Engineer: This site on the cell division protein ZapA mixes nonpolar patches with charged side chains and an exposed strand edge. How does a minibinder cover the greasy parts while satisfying the polar groups beside them?

The target sequence: MGVRFKVVIGEQVYAIEVPEELLREAAEFHAKLDRDMDRGWQMGRQFVDRPDPLQRCQVVADKLLTSIIHDNQATAMLMAGYIAQRMPGAIGVDIDTSGEMQNTELLYA

The starting binder: MSLKKLKRAGRFAFRIFRVILRFMQKKAEEGKFESGDFFVPSDLSSETIKALYTNFFSSLVSWLLNDDDDGFFSFFSDLEDEDEDEDDD

Folding the sequences together gives this model.
């Protein structure tokens, strides 16, 4: 029916359920996000010419953090869906809040 | 800001919100919740649904107008660039 994705932000733990239908509806959005990152991405103070799959999830996790802080439920589901889809072994993400997004880690069972 | 980009963002927002609303309605009917659930409102009245959509759409419009999210805005432009009416000239 979808995926249930854990998001850790400091001491707070959230669970975001992403329905399978949303993954289908968002597939083109996720693909175009990859195309943007193919051209390079400013990851904090470091410009990364072509982020690898983990780095792309770290970029998206930073947007996921912002979405949760602003109670933007749809964007949070979109970002969680990206990570769950691109790294299917992951059960969640521990998002960096110190300004170093490359410290963000994927969580596994 | 282009009216075409705003219309594209609106179509995407509506499609996504419809899916999210269907999901929330299903969760409310089941009466199931788990600790830490981020998206499960206890009330899906017409006023609540309207507020959820308004907040979602307002956030998208704010991002379209805000330079801080240029990457996200640029991505919307590319994602929804369907067959525009072509000028045959």
């Amino acid at each position: 029916m979808g995926v249930r994705f854990k998001v850790v932000i400091g001491e707070q733990v959230y669970a975001i359920e992403v329905p399978e239908e949303l993954l289908r509806e968002a597939a083109e959005f996720h693909a175009k996000l990859d195309r943007d990152m193919d051209r390079g991405w400013q990851m904090g103070r470091q410009f990364v010419d072509r982020p690898d799959p983990l780095q792309r999830c770290q970029v998206v996790a930073d947007k996921l953090l912002t979405s949760i802080i602003h109670d933007n439920q749809a964007t949070a589901m979109l970002m969680a869906g990206y990570i769950a889809q691109r790294m299917p072994g992951a059960i969640g993400v521990d998002i960096d809040t110190s300004g170093e997004m490359q410290n963000t880690e994927l969580l596994y069972a | 800001m282009s009216l075409k980009k705003l219309k594209r963002a609106g179509r995407f927002a509506f499609r996504i919100f419809r899916v999210i609303l269907r999901f929330m309605q299903k969760k409310a009917e089941e009466g199931k919740f788990e600790s830490g659930d981020f998206f499960v409102p206890s009330d899906l009245s017409s006023e609540t649904i309207k507020a959820l959509y308004t907040n979602f759409f307002s956030s998208l419009v704010s991002w379209l107008l805000n330079d801080d999210d240029d990457g996200f805005f640029s991505f919307f432009s590319d994602l929804e660039d369907e067959d525009e009416d072509e000028d045959d000239d």

Analyst: Each candidate tests that against the baseline, the best design so far. All structures and binding effects here are computed, not measured.

Engineer: The first candidate has E34K, F39Y and F75I. Binder E34 pairs with target R4, F39 lies against I16, Q73, A76 and M77, and F75 against F29, K32, L33 and D36. Do these substitutions reduce affinity?

Analyst: No, predicted affinity stays about level, so the baseline stands. The binder shifts: Y39 keeps the same partners, I75 moves to target E28, and K34 faces R4's like charge. New contacts elsewhere may offset the losses.

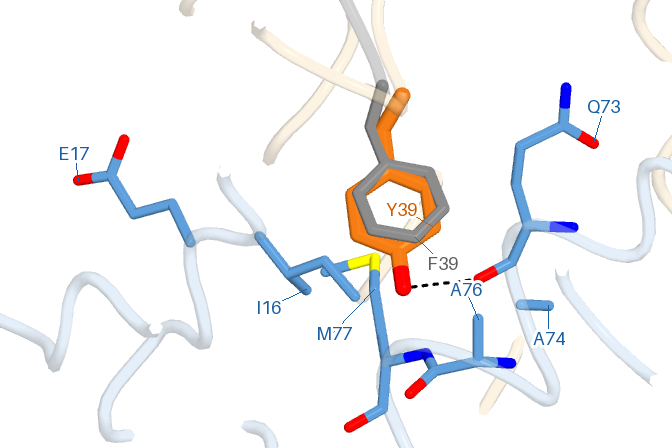
F39Y near target I16, Q73 and M77, with the old side chain gray, the new one orange and target residues blue. Only one of the repeated predictions is pictured each time, with dashes for its possible hydrogen bonds; some don't hold up in repeat predictions, and the text doesn't count them.

Engineer: Verdict on K4E, V19A, G36N and W63Y? Binder K4 has no steady partner, V19 touches target E21 and L22, G36 bonds backbone to backbone with A15, and W63 rests on T75.

Analyst: Predicted beneficial, and this becomes the baseline. In a shifted pose, Y63 lies against target F29, K32 and L33 and hydrogen-bonds to D36. N36 adds a bond to R4, A19 keeps its partners, and E4 stays free. The new bonds plausibly help, though no substitution is isolated.

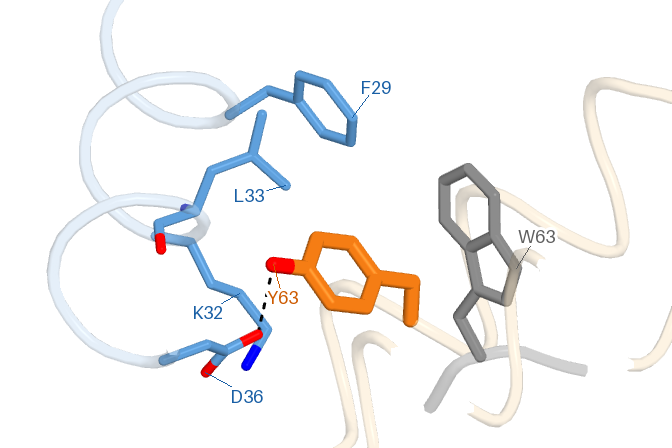
W63Y by target F29, K32, L33 and D36, with the old binder overlaid on the new pose.

Engineer: What is the expected outcome of F12H, D37Y, F38Q and F72Y? Binder F12 touches target E28, D37 pairs with R4, F38 nestles among Y14, I16, I68 and neighbors, and F72 covers L33, W41 and V59.

Analyst: Predicted binding is about unchanged. Q38 and Y72 make little contact, while H12 bonds to target E25's backbone. Y37 takes over much of F38's patch, suggesting that a neighboring ring can compensate.

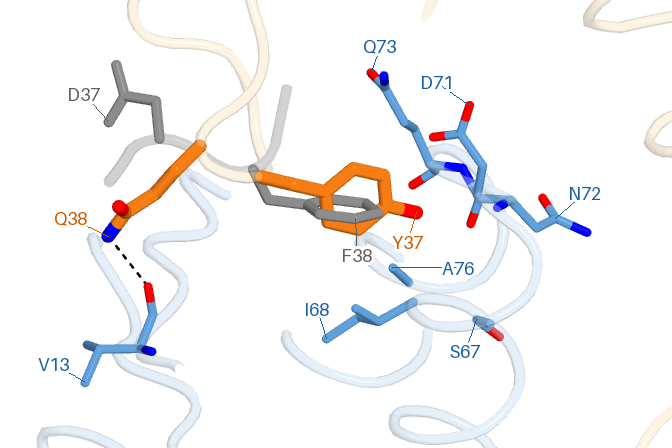
F38Q and D37Y near target I68, D71, Q73 and A76.

Engineer: Do R15M, N36L and F39G weaken predicted binding? Binder R15 lies against target E25, N36 bonds to R4 and A15, and F39 touches Q73.

Analyst: Yes, the prediction is far worse, with no reliable pose to read contacts from. Leucine cannot make asparagine's side-chain bond, and glycine may loosen the loop, but the cause is unresolved.

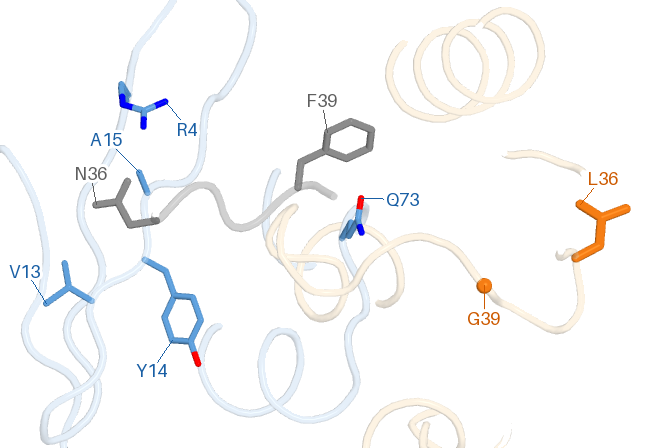
N36L and F39G overlaid on the earlier pose, near target R4, A15 and Q73.

Engineer: Verdict on F39M, V40Y and E84M? Binder F39 touches target Q73, V40 only grazes it, and E84 has no steady partner.

Analyst: Neutral, by prediction. M39 reaches target Q73 and M77, while Y40 and M84 find no lasting contact. Position 39 apparently accepts a flexible nonpolar chain in place of a ring.

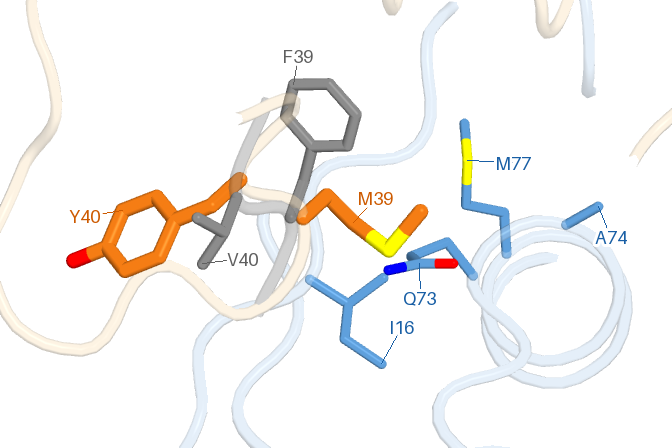
F39M and V40Y near target Q73 and M77.

Engineer: What should we expect from D37T, L64I and L79I? Binder D37 pairs with target R4, L64 leans on F29, and L79 brushes N72 and T75.

Analyst: Binding is expected to diminish. T37 loses the salt bridge, I64 leaves target F29, and I79 only skims H70. Losing both the charge pair and the packing without a replacement may explain it.

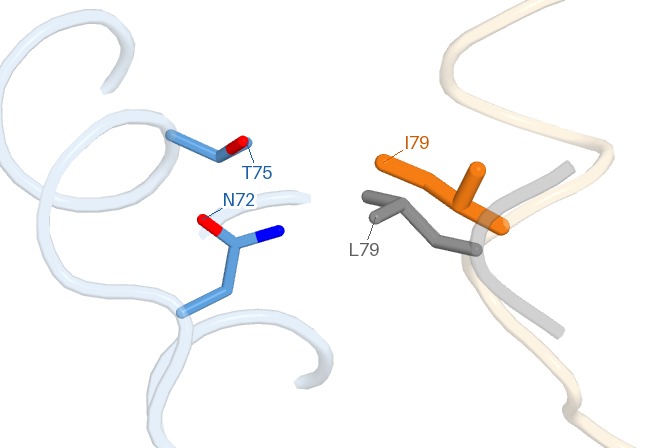
L79I near target N72 and T75.

Engineer: Do F23E and L60V lower affinity? Binder F23 spans target E17, P19 and M77, and L60 touches F29.

Analyst: Yes, they are predicted to lower it. V60 still reaches target F29, but E23 loses M77 and puts a negative charge beside E17. Repulsion and lost nonpolar cover are likely contributors.

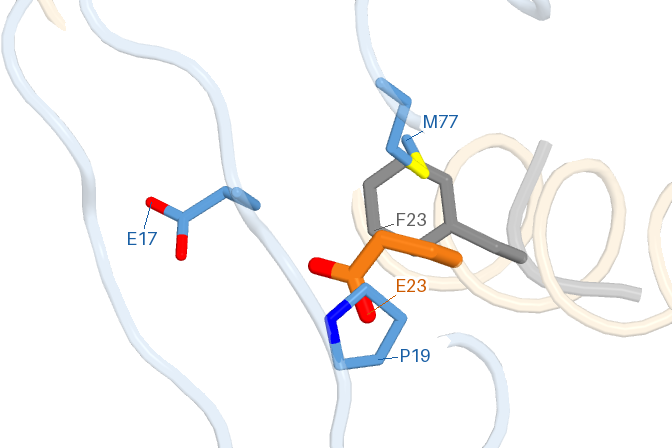
F23E beside target E17, P19 and M77.

Engineer: Verdict on R22E, L60R, D69E and E80Q? Binder R22 pairs with target E21 and D69 with R39. L60 touches F29, and E80 grazes T66 and H70.

Analyst: Predicted detrimental. The pose moves, both salt bridges vanish, and R60 leaves target F29, barely reaching K63. Q80 has no steady partner. Giving up charge pairs and nonpolar packing together probably accounts for the drop.

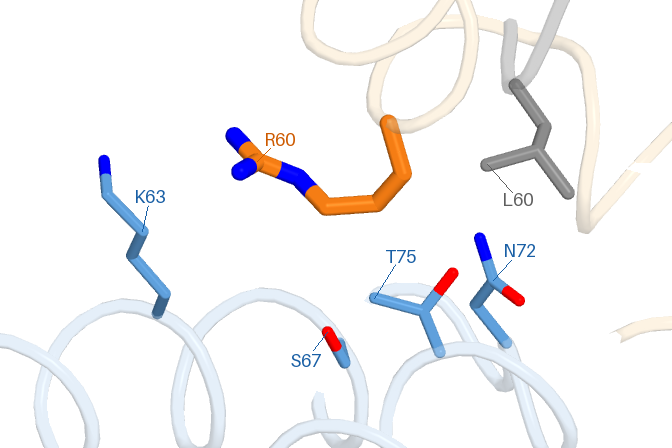
L60R near target K63, S67 and T75, with the old binder overlaid on the new pose.

Engineer: What is the likely result of R8Y, F38H and E84D? Binder R8 pairs with target E28, F38 fills the patch around Y14, I16 and I68, and E84 is free.

Analyst: Binding is predicted to weaken. Y8 holds target E28 by a hydrogen bond instead of a salt bridge, and D84 stays free. H38 merely brushes D71 and Q73. Without Y37 to stand in, the vacated patch may be costly.

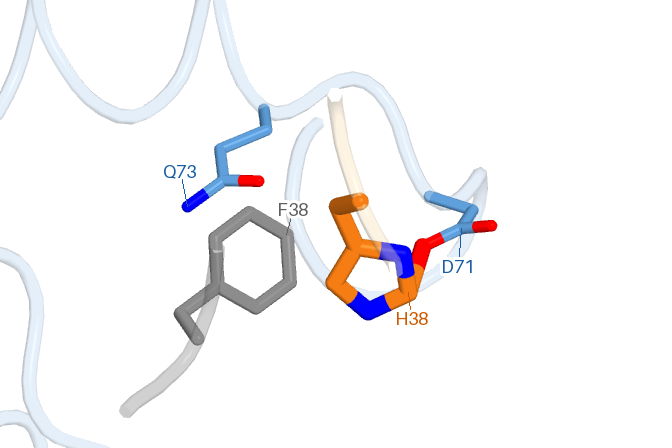
F38H near target D71 and Q73, with the old binder overlaid on the new pose.

Engineer: Do F23S, D37P, F72S and F73W reduce affinity? Binder F23 covers target E17, P19 and M77, and D37 pairs with R4. F72 touches L33, W41 and V59, and F73 touches W41.

Analyst: Yes, modelled affinity falls. S23 retains only target P19, while P37 and S72 disengage. W73 spreads over the surface F72 leaves and bonds to D36, but evidently cannot repay the combined losses.

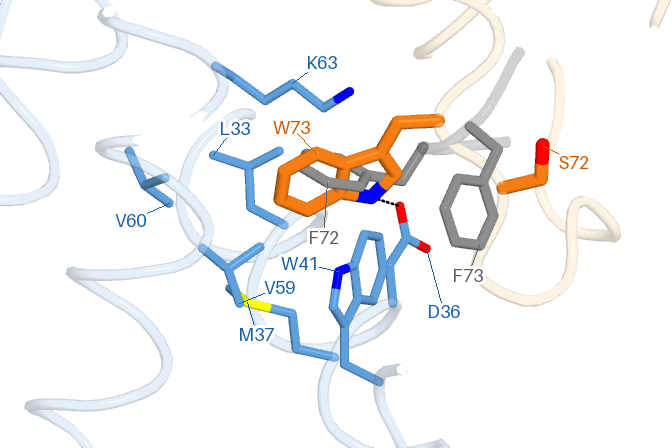
F73W and F72S near target L33, D36, W41 and V59.

Engineer: Verdict on F23K and F72P? Those binder rings cover target E17, P19 and M77, and L33, W41 and V59, respectively.

Analyst: Computed as neutral. P72 touches target D36 and W41. K23 keeps the ring's partners and forms a salt bridge with E17. Its long hydrocarbon stem seems to supply packing that serine cannot, with a charge that suits the site.

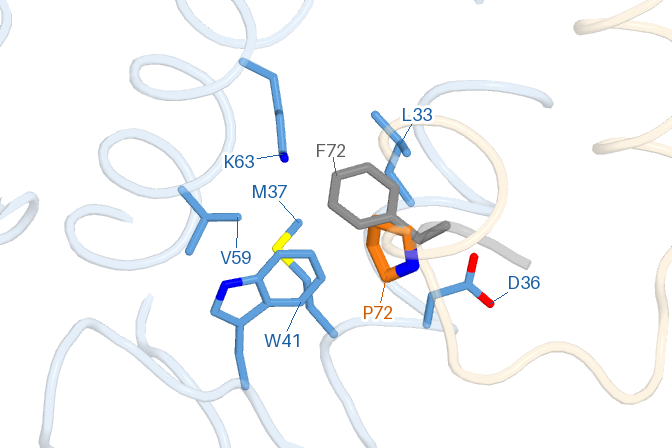
F72P near target L33, D36 and W41.

Engineer: What is expected of K27R, F56H, Y63K and F73K? Binder K27 pairs with target E17, F56 covers A74 and L78, Y63 spans F29, K32, L33 and D36, and F73 touches W41.

Analyst: Computed binding diminishes. R27 keeps its salt bridge and K73 touches target D36 and W41, but the binder's K63 disengages. H56 moves to target N72, perhaps because a polar ring suits A74 and L78 poorly.

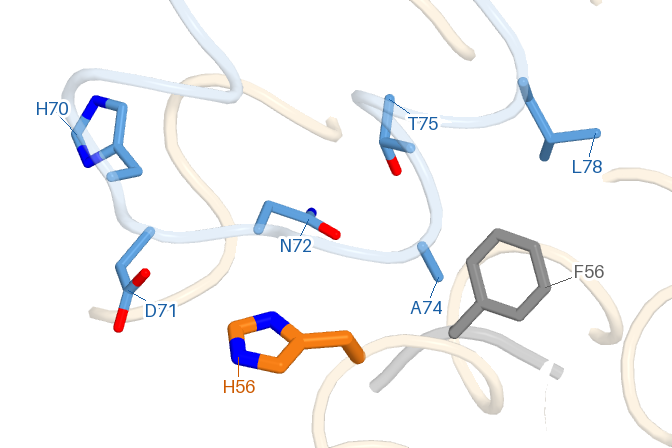
F56H near target N72, A74 and L78.

Engineer: Do F38I, Y63E, D68W and F76K cost affinity? Binder F38 occupies the patch around target I16, Y63 spans F29, K32, L33 and D36, D68 makes a backbone bond with R39, and F76 touches K63 and M79.

Analyst: No, the prediction is about even. I38 retains target Y14, I16, I68 and the A15 backbone bond, so an aliphatic chain seems adequate. W68 and K76 disengage, but in a shifted pose binder E63 pairs with target K63, possibly compensating.

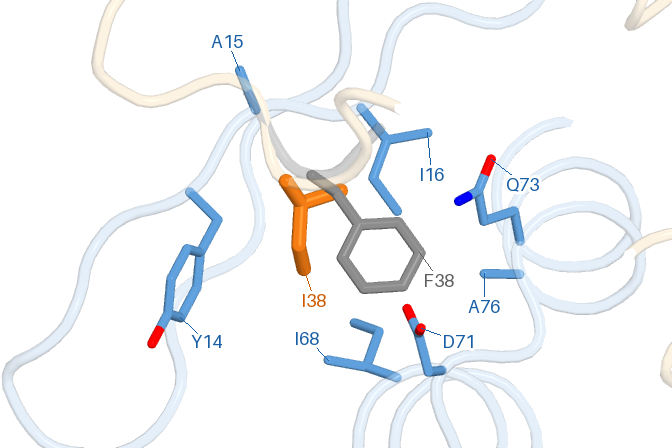
F38I among target Y14, A15, I16 and I68.

Engineer: Verdict on I16Y, A19Q, E34Y and N36Y? Binder I16 touches target E25, A26 and L78, A19 touches E21 and L22, E34 pairs with R4, and N36 bonds to R4 and A15.

Analyst: Strongly detrimental in the prediction, which yields no trustworthy pose. Every replacement is larger, so crowding is plausible, as is losing the bonds to target R4. Neither is established.

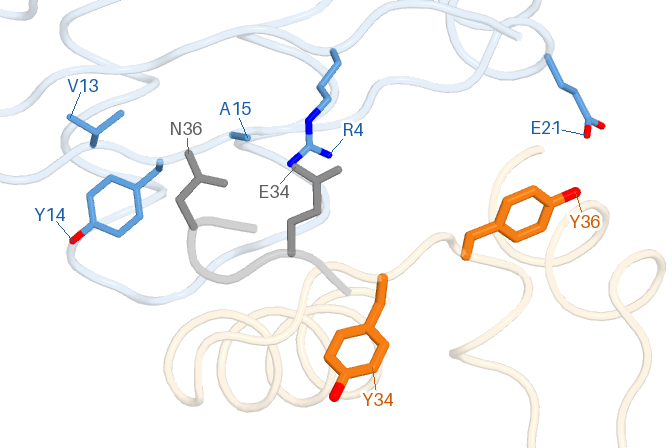
N36Y and E34Y overlaid on the earlier pose, near target R4, Y14 and A15.

Engineer: What is the expected outcome of F23Y and D69E? Binder F23 lies across target E17, P19 and M77, and D69 pairs with R39.

Analyst: Binding is expected to stay much the same. Y23 preserves the packing and hydrogen-bonds to target E17, while E69 scarcely reaches R39. The gain and loss may cancel, or both may be small.

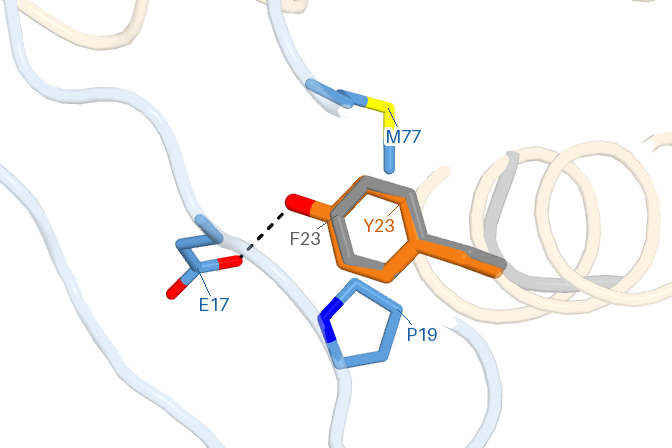
F23Y beside target E17, P19 and M77.

Engineer: Do F12L, S59D and L64G reduce affinity? Binder F12 touches target E28, S59 has no steady partner, and L64 rests on F29.

Analyst: No, predicted affinity rises, giving a new baseline. The binder repositions, and D59 hydrogen-bonds to target N72 and T75. G64 makes a backbone bond with K32, and L12 lightly touches E25, E28 and F29. These polar bonds may outweigh lost packing, including binder Y63's on F29 and K32.

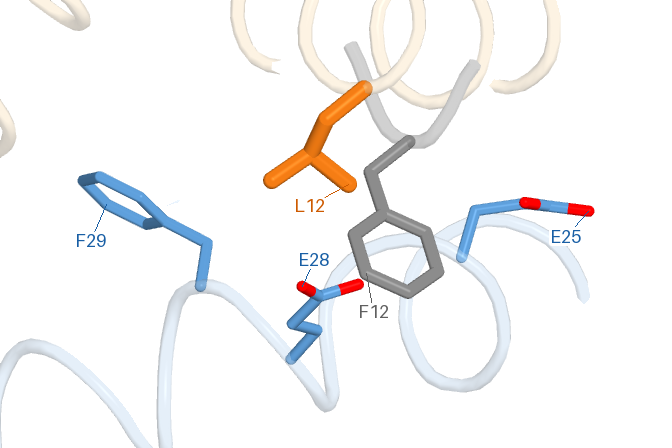
F12L near target E25, E28 and F29.

Engineer: Verdict on I16M and V40K? Binder I16 now touches target E25 and A26, and V40 has no steady partner.

Analyst: Predicted beneficial, and both are kept. M16 extends its reach to target L22, F29 and L78, while K40 only grazes Q73. Methionine's long, flexible chain probably fits this nonpolar recess better, though it is not tested alone.

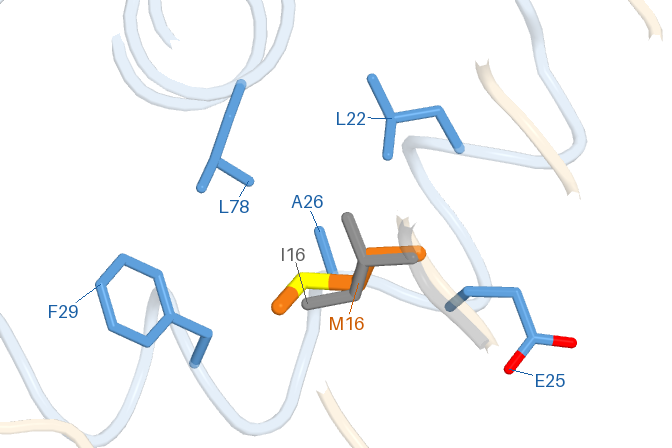
I16M among target L22, E25, A26, F29 and L78.

Engineer: Which design is best overall?

Analyst: That last one, carrying K4E, F12L, I16M, V19A, G36N, V40K, S59D, W63Y and L64G. Its predicted binding is far better than the start's, with a confidently modelled interface.

Its sequence: MSLEKLKRAGRLAFRMFRAILRFMQKKAEEGKFESNDFFKPSDLSSETIKALYTNFFSDLVSYGLNDDDDGFFSFFSDLEDEDEDEDDD

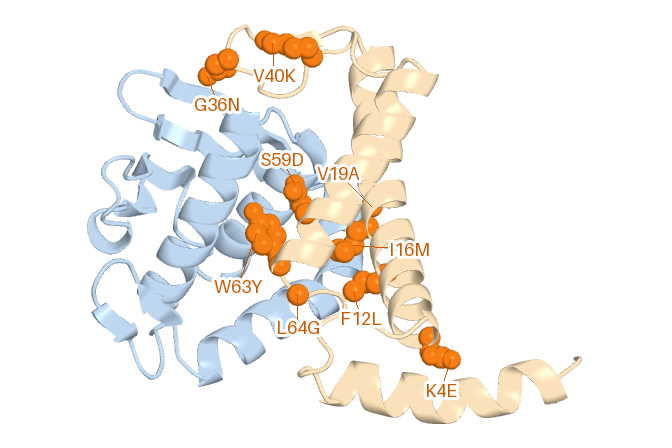
The final complex, with the target pale blue, the binder pale orange and side chains that differ from the start as orange spheres.

Engineer: So what does this target want from a binder?

Analyst: The predictions favor nonpolar cover bordered by matched polar groups. Binder positions 16, 20, 56 and 60 cover target L22, F29, A74, M77 and L78, with flexible methionine favored at 16. Position 38 suits phenylalanine or isoleucine against target Y14, I16 and I68, with the loop backbone bonded to A15. Position 23 suits a ring or lysine reaching target M77, and 39 a sizeable, mostly nonpolar chain.

Around these, the favored design sets positive binder residues 15, 22 and 27 against target E25, E21 and E17, acids at 34 and 37 against R4, and aspartate 59 against N72 and T75.

Though substitutions come in groups, the predictions argue against an acid or serine at 23, histidine at 38 or 56, and uncompensated loss of salt bridges. The sharpest predicted drops both include replacing binder N36 with a bulkier, greasier residue, so that change deserves particular caution.